The target was a DUF1330 domain-containing protein from Actinomycetes.

Target sequence: MPEDRAYATAALVGIGAMAITTLTSLTLAHRRSSEANPNVRSTRPHTGGSMPKGYWVSVYRTISDPEKLAAYNKLAAPAVKAGGGRVLARDSRVVAYEAGIAERTILIEFDSFEQAVAARESAAYQEALAALSDGVERDFRIVEGLD

Starting minibinder sequence: SLREKVLEAAEKLYNFIEENIDNYDIFEKAAELLEKLIKVLENEDVTYEEHKKHSNAVAEHLVDAPEDIESEEFVDLFYDLLDLMKEFREELAQ

The predicted pose of the binder on its target:
Amino acid sequence: MPEDRAYATAALVGIGAMAITTLTSLTLAHRRSSEANPNVRSTRPHTGGSMPKGYWVSVYRTISDPEKLAAYNKLAAPAVKAGGGRVLARDSRVVAYEAGIAERTILIEFDSFEQAVAARESAAYQEALAALSDGVERDFRIVEGLD
Amino acid sequence: SLREKVLEAAEKLYNFIEENIDNYDIFEKAAELLEKLIKVLENEDVTYEEHKKHSNAVAEHLVDAPEDIESEEFVDLFYDLLDLMKEFREELAQ
């Protein structure tokens, strides 16, 4: 993708030092803080010796097409499993307070925030999203857990 | 016809569910919803809205069942029905 490379090159040359410095600083900090092979690399200090988990949190607002949701689940379940996801809550009781919504809420755990993002962006999961189309409205976020 | 194919797939899933009705709590209501879908599909003049209403009810009730039920036969039957329900809905929307 030549235009993506040209954009990336122009971004590295033409963007303010703040954005590039931030990305470079995170990379450098990771490199400087690790003397071992990449398997022990950490981009952030941890207390207790474990990597923080990553979490998908999906709160549904409307399910206008349950057939599309079912088609999505057919493809999403294996995609999530292949991405290393562990379902912690699905079809569970939900109680809502304040602006919360007492609707279908899904919680999925991954070994890291980066893995959770990678699973969301995977080709397999994108295929599931295409099947879902406009069948639901949901609040979907990925959050890093504590330790 | 697609109507007859959906009807046949719904009957196959219904029969599997009835044969296993005591194995999963979800199956009693699934059988009820499938009976309603089958009944409307027996009408050659079933409308888009009638099909959508009942196919959505089945899909919604069983949406997580492929993850919870340890039966490849159930999963195959449900996804076969799901695919056919989608195709017939598209035909009726024309």

All the structures and outcomes here were computed rather than measured, so every statement about binding is a prediction drawn from a modeled interface.

## Round 1: Position 82

The first substitution was Leu82 to Lys, in the binder's fourth helix, and it came out far behind in the prediction. Leucine had rested against the target's Glu67 and Ala70. With lysine, the model could not place the binder reliably. A positive charge near a glutamate might sound attractive, but this spot probably needed a nonpolar side chain to cover the alanine. The starting design remained the parent sequence.

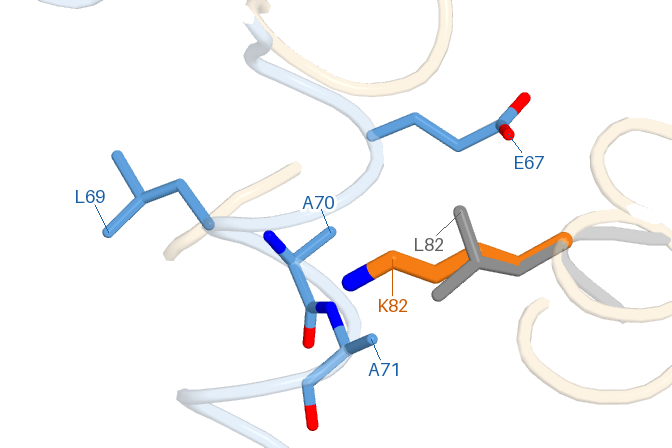
Leu82 to Lys, overlaid on the parent's pose near target Glu67, Leu69, Ala70 and Ala71, with the old side chain gray, the new one orange and target residues blue. These views use one predicted model apiece and draw its polar contacts as dashes; the text counts only contacts that most of the models share.

## Round 2: Positions 60 and 68

Glu60 to Phe and Asp68 to Trp, both in the third helix, had a strongly negative predicted effect. Phe60 kept the contact with target Pro66 and also reached Ile63. Trp68, however, gave up a salt bridge to target Arg90 and only grazed Asp91. The binder's Glu67 took up a bridge to Arg90 while leaving target Ala77. Trading a charge pair for a poorly seated ring may have been costly, though the pairing leaves the cause open.

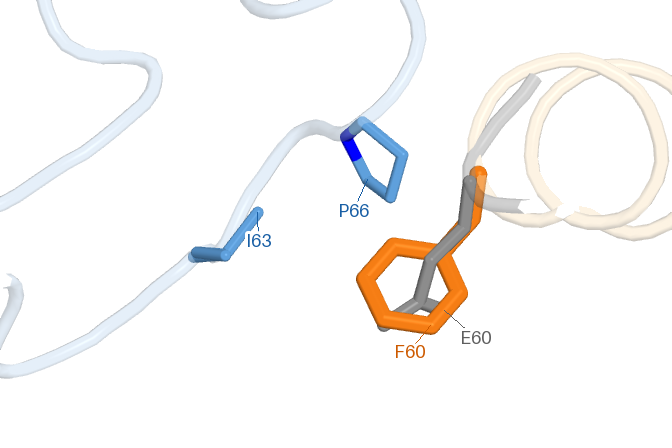
Glu60 to Phe, with target Ile63 and Pro66.

## Round 3: Positions 82 and 89

With Leu82 to Phe and Arg89 to Lys, the binder was much less likely to bind, by the model. Phe82 touched target Ala70 but no longer Glu67. Arg89, also in the fourth helix, had bridged target Asp65 and Glu67, whereas lysine reached only Glu67. The binder settled differently, bringing its Met85 against that glutamate and losing its contacts from Asp64 to target Arg90's charge and from its own Glu67 to target Ala77. Either the bulky ring or lysine's smaller charged group could have been responsible.

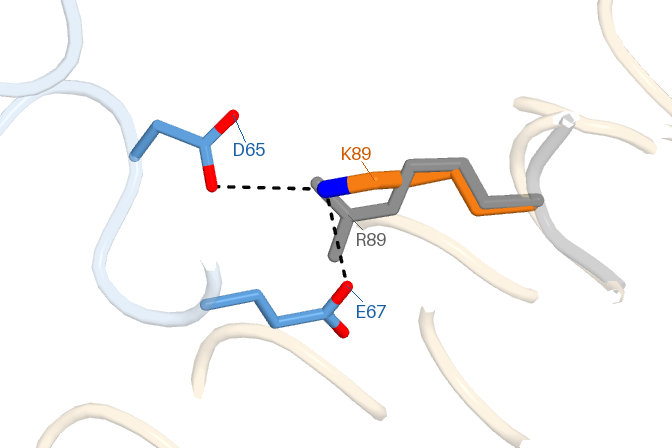
Arg89 to Lys, with the parent overlaid on the new pose beside target Asp65 and Glu67.

## Round 4: Position 83

Asp83 to Glu came out level in the prediction. The aspartate, on the fourth helix, had formed a salt bridge with target Lys74, and the longer glutamate found no lasting partner. That bridge apparently contributed little, as is common for charge pairs exposed to water. The parent sequence kept Asp83.

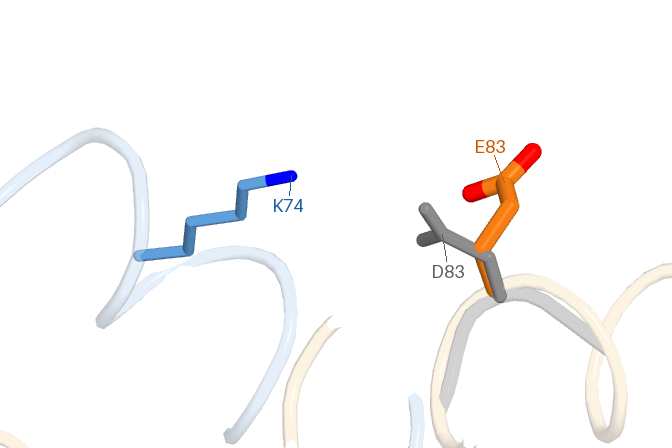
Asp83 to Glu, with target Lys74.

## Round 5: Position 89

For Arg89 to Tyr, the predicted effect was sharply negative. Tyrosine has no positive charge to offer target Asp65 and Glu67, and the model found no dependable arrangement for the complex. Together with round 3, this suggested that the acidic pair suited arginine, whose broad guanidinium group can engage two carboxylates at once.

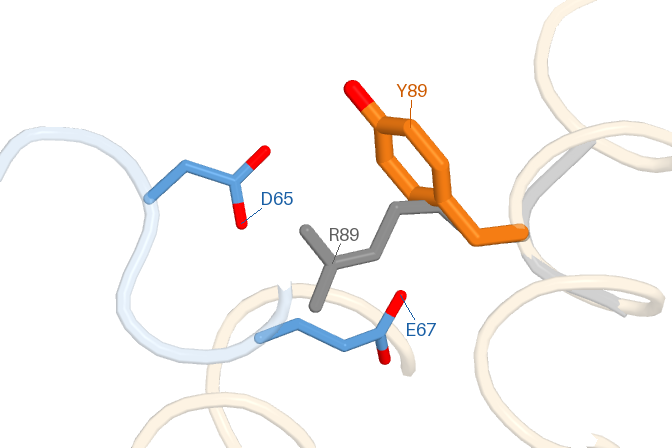
Arg89 to Tyr, overlaid on the parent's pose beside target Asp65 and Glu67.

## Round 6: Position 64

Asp64 to Asn fell far behind in the prediction. From the third helix, the aspartate had hydrogen-bonded to target Asn73 and bridged both Arg90 and Arg104, despite lying near the like-charged Asp91. The variant could not be docked with confidence. Since asparagine keeps nearly the same shape but removes the charge, the attraction to the arginines was probably what mattered.

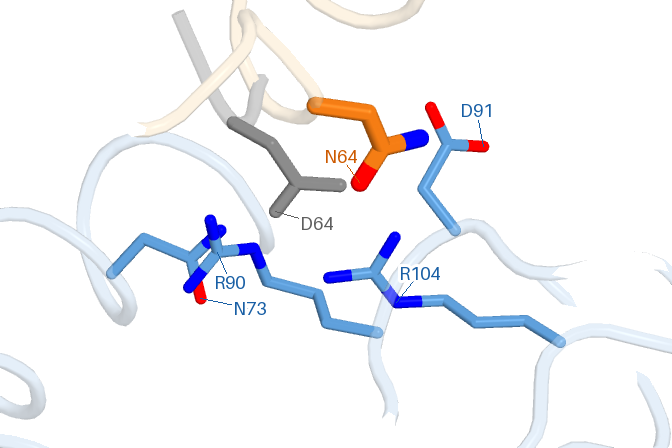
Asp64 to Asn, overlaid on the parent's pose among target Asn73, Arg90, Asp91 and Arg104.

## Round 7: Positions 64 and 82

Asp64 to Val together with Leu82 to Ile made binding far less likely, by the model. Again the binder's placement was uncertain, so no new contacts could be read. Valine removed the charge facing the target's arginines, and isoleucine changed the shape presented to its Glu67 and Ala70. Given round 6, the lost charge could have been enough, so isoleucine's own effect stayed unknown.

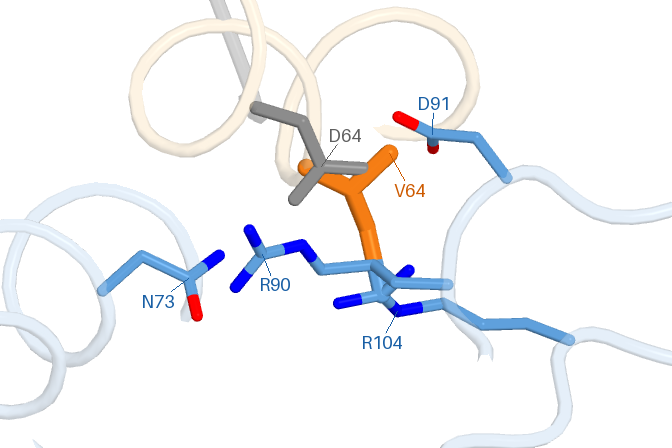
Asp64 to Val, with target Asn73, Arg90, Asp91 and Arg104.

## Round 8: Position 59

Ala59 to Leu, in the third helix, came out ahead in the prediction. Both side chains touched target Pro66 and Glu67, but leucine presumably filled the space more completely, covering the proline ring and the glutamate's carbon stem. Binder Lys86 also came to lie against that glutamate. The gain appeared even though Asp64 lost its hydrogen bond to target Asn73 and its bridge to Arg90, keeping the one to Arg104. This variant became the parent sequence.

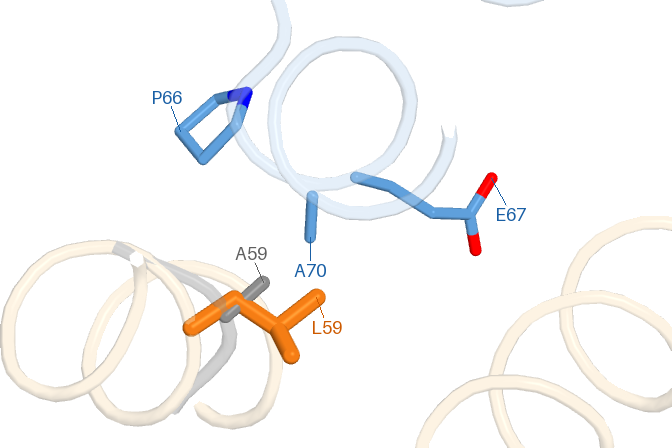
Ala59 to Leu, with target Pro66, Glu67 and Ala70.

## Round 9: Position 17

The predicted effect of Ile17 to Val was neutral. Neither residue, in the binder's first helix, made sustained contact with the target. The binder moved somewhat in the model, for no reason evident from the contacts, and Ile17 was retained.

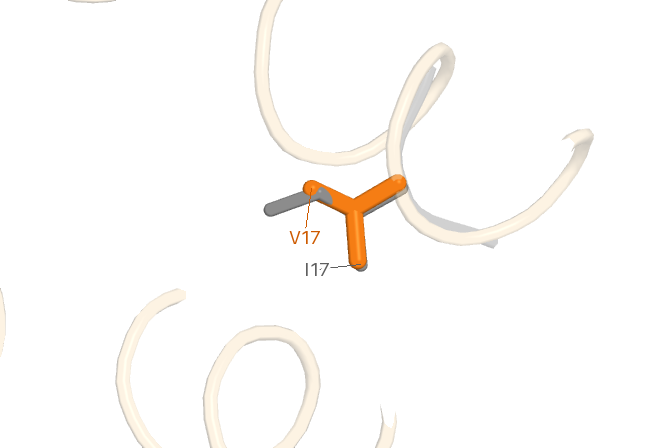
Ile17 to Val, with no target residue close enough to draw.

## Round 10: Position 59

Leu59 to Lys left the binder much less likely to bind, by the model. Where leucine had nestled against target Pro66 and Glu67, lysine yielded no trustworthy complex. As at position 82, a neighboring glutamate did not make a positive charge welcome. The likely difficulty was burying that charge where a hydrocarbon side chain had fitted.

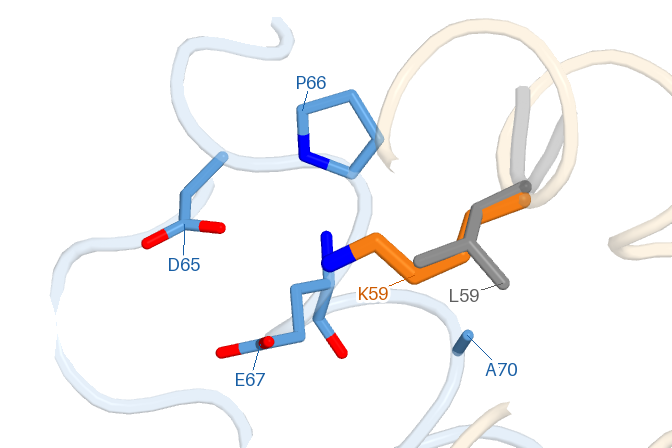
Leu59 to Lys, overlaid on the parent's pose near target Asp65, Pro66, Glu67 and Ala70.

## Round 11: Positions 67 and 83

On the binder, Glu67 to Leu and Asp83 to Ala finished about even with the parent sequence in the prediction. Position 67 stayed against target Arg90 and exchanged Ala77 for Asn73, while Ala83 gave up the bridge to Lys74. Binder Asp64 regained its hydrogen bond to Asn73, and Leu82 touched the target's Glu67. Gains may have offset losses, but neither acid seemed essential. The pair was not carried forward.

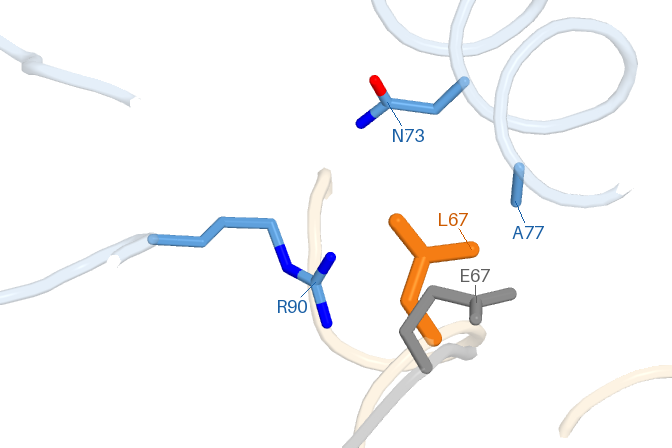
Binder Glu67 to Leu, with target Asn73, Ala77 and Arg90.

## Round 12: Positions 60 and 86

Glu60 to Leu and Lys86 to Met had a positive predicted effect. Leu60 extended the contact with target Pro66 to Ile63, on a strand. Met86, in the fourth helix, lost lysine's backbone hydrogen bond with target Glu67 but still lay against that residue and added Ala71. Elsewhere, binder Asp64 recovered its bridge to Arg90, and Val63 drew away from target Ala70.

Both substitutions replaced a charge with a nonpolar side chain, plausibly widening the buried patch, although neither was tested alone. Phe60 had reached the same two target residues in round 2, so those contacts were no guarantee of a gain. Leu60 and Met86 both joined the parent sequence.

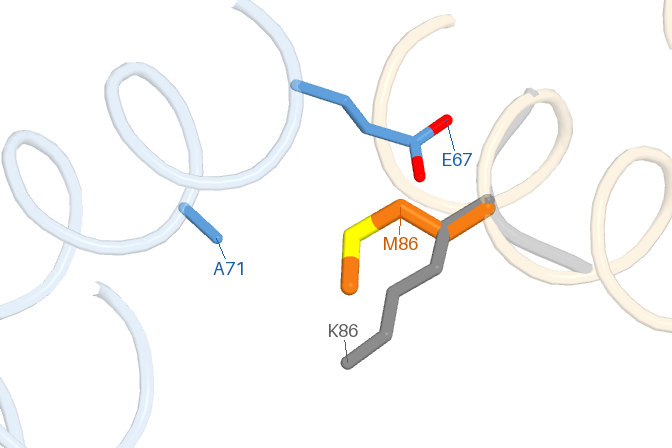
Lys86 to Met, with the parent overlaid on the new pose beside target Glu67 and Ala71.

## Round 13: Positions 15 and 56

After Asn15 to Asp and Asn56 to Ala, the binder was about as likely to bind as before, by the model. Position 15, in the first helix, lay off the interface. Ala56, in the third, touched target Pro66 just as asparagine had, suggesting that the amide was dispensable. Leu82 picked up a contact with target Glu67, but the parent sequence stood.

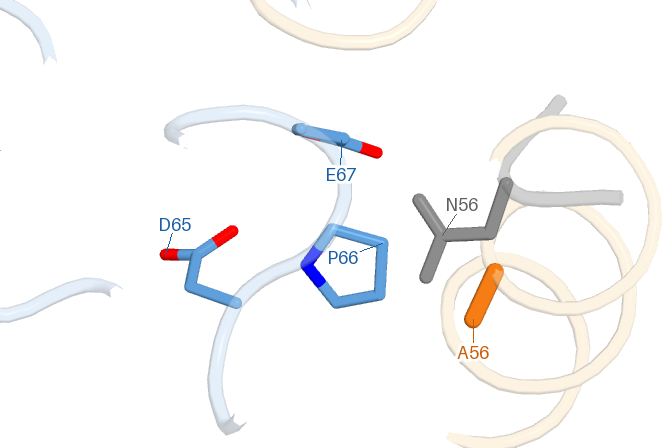
Asn56 to Ala, with target Asp65, Pro66 and Glu67.

## Round 14: Positions 23 and 57

Asn23 to Ser with Ala57 to Lys made no appreciable difference to the prediction, and neither was kept. These positions, in the first and third helices, held no persistent contact with the target before or after. Lysine was probably tolerated here, unlike at nearby position 59, because it lay outside the packed surface.

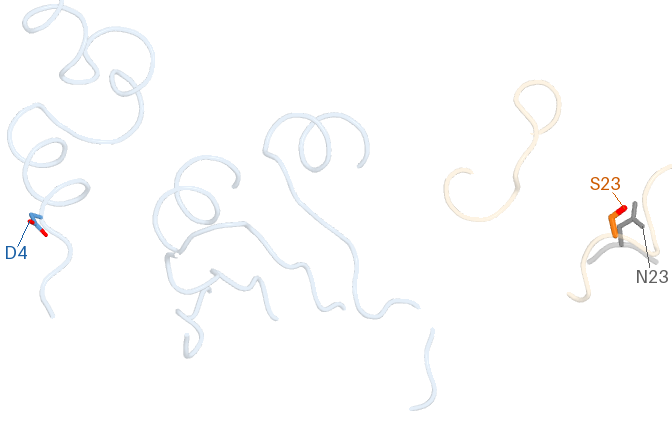
Asn23 to Ser, with target Asp4.

## Round 15: Position 47

Thr47 to Pro had a negligible predicted effect. Proline restricts the backbone, but this position sat in a binder loop, and neither residue engaged the target. The threonine stayed.

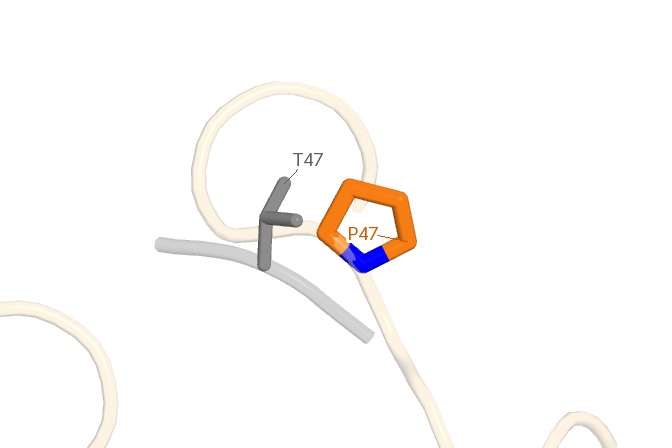
Thr47 to Pro, with no target residue near enough to show.

## Round 16: Positions 23 and 56

Asn23 to His and Asn56 to Ile came out far behind in the prediction. His23 remained off the interface, and Ile56 still touched target Pro66, but the binder repositioned. Its Val63 and Leu82 gained contacts with target Ala70 and Glu67, respectively, while Asp83 lost Lys74 and Met86 lost Ala71. Since alanine had been tolerated at 56, the bulkier, branched isoleucine may have crowded the proline, though a role for His23 could not be excluded.

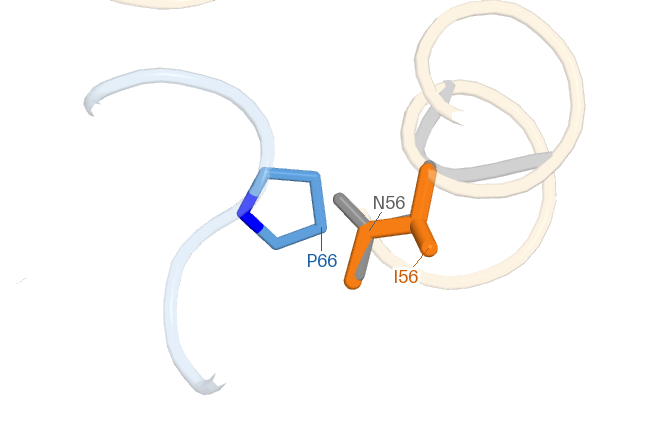
Asn56 to Ile, with the parent overlaid on the new pose beside target Pro66.

## Round 17: Position 59

Leu59 to Ile made the binder less likely to bind, by the model, though the setback was milder than with lysine. Isoleucine touched the same target residues, Pro66 and Glu67. Binder Val63 regained target Ala70, and Asp64 lost its bridge to Arg90, a loss that had not prevented a gain in round 8. Shape seems the likelier explanation, since isoleucine branches closer to the backbone and may have fitted less comfortably. Leucine was retained.

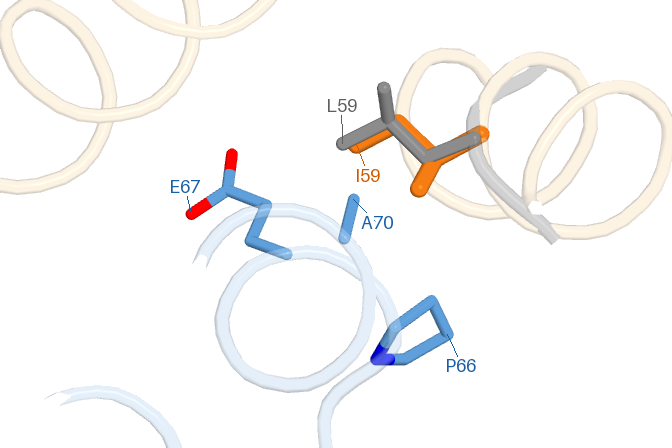
Leu59 to Ile, with target Pro66, Glu67 and Ala70.

## Round 18: Position 45

Asp45 to Asn left the prediction essentially unchanged and was not adopted. This was the same swap as in round 6, but in a binder loop with no regular partner on the target, where the charge apparently did little for the interface.

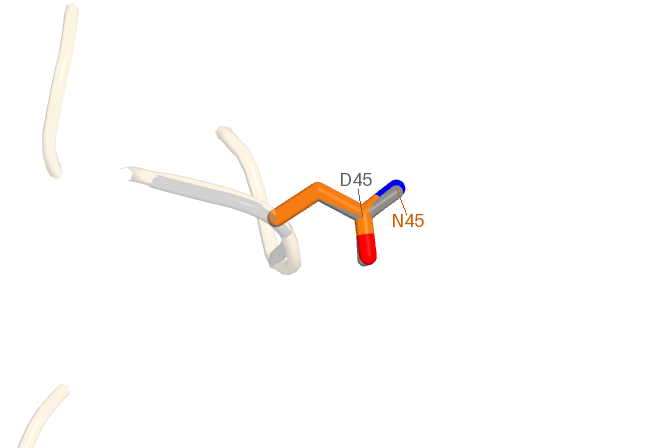
Asp45 to Asn, with the parent overlaid on the new pose and no target residue close enough to draw.

## What the predictions favored

The best design overall was the one from round 12, carrying Ala59 to Leu, Glu60 to Leu and Lys86 to Met. It came out ahead of the starting design in the prediction, with a confidently modeled interface.

Final sequence: SLREKVLEAAEKLYNFIEENIDNYDIFEKAAELLEKLIKVLENEDVTYEEHKKHSNAVLLHLVDAPEDIESEEFVDLFYDLLDLMMEFREELAQ

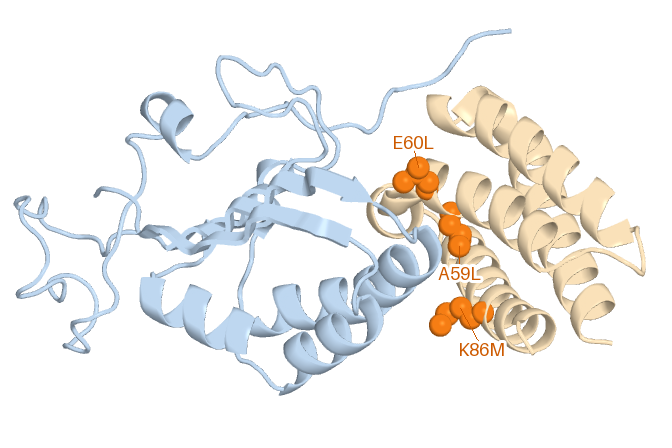
The final complex, with the target pale blue, the binder pale orange and the side chains that differ from the start as orange spheres.

The predictions favored a nonpolar center, supplied by the binder's third and fourth helices, over the target's Ile63 and its helical stretch from Pro66 to Ala71. Leucine did best among the residues tried at binder position 59, and Leu60 and Met86 helped as a pair. Every variant that replaced Leu82 fell behind, although only lysine was tested alone.

Around that center, the model favored two charged anchors: binder Asp64 facing target Arg90 and Arg104, and binder Arg89 facing target Asp65 and Glu67. Binder Asp68 may also be worth keeping for its bridge to Arg90, while the binder's Glu67 and Asp83 appeared more forgiving.

The changes to avoid, by these predictions, were lysine at 59 or 82, isoleucine at 59 and possibly at 56, and removal of either anchor's charge. Substitutions away from the interface offered no predicted gain.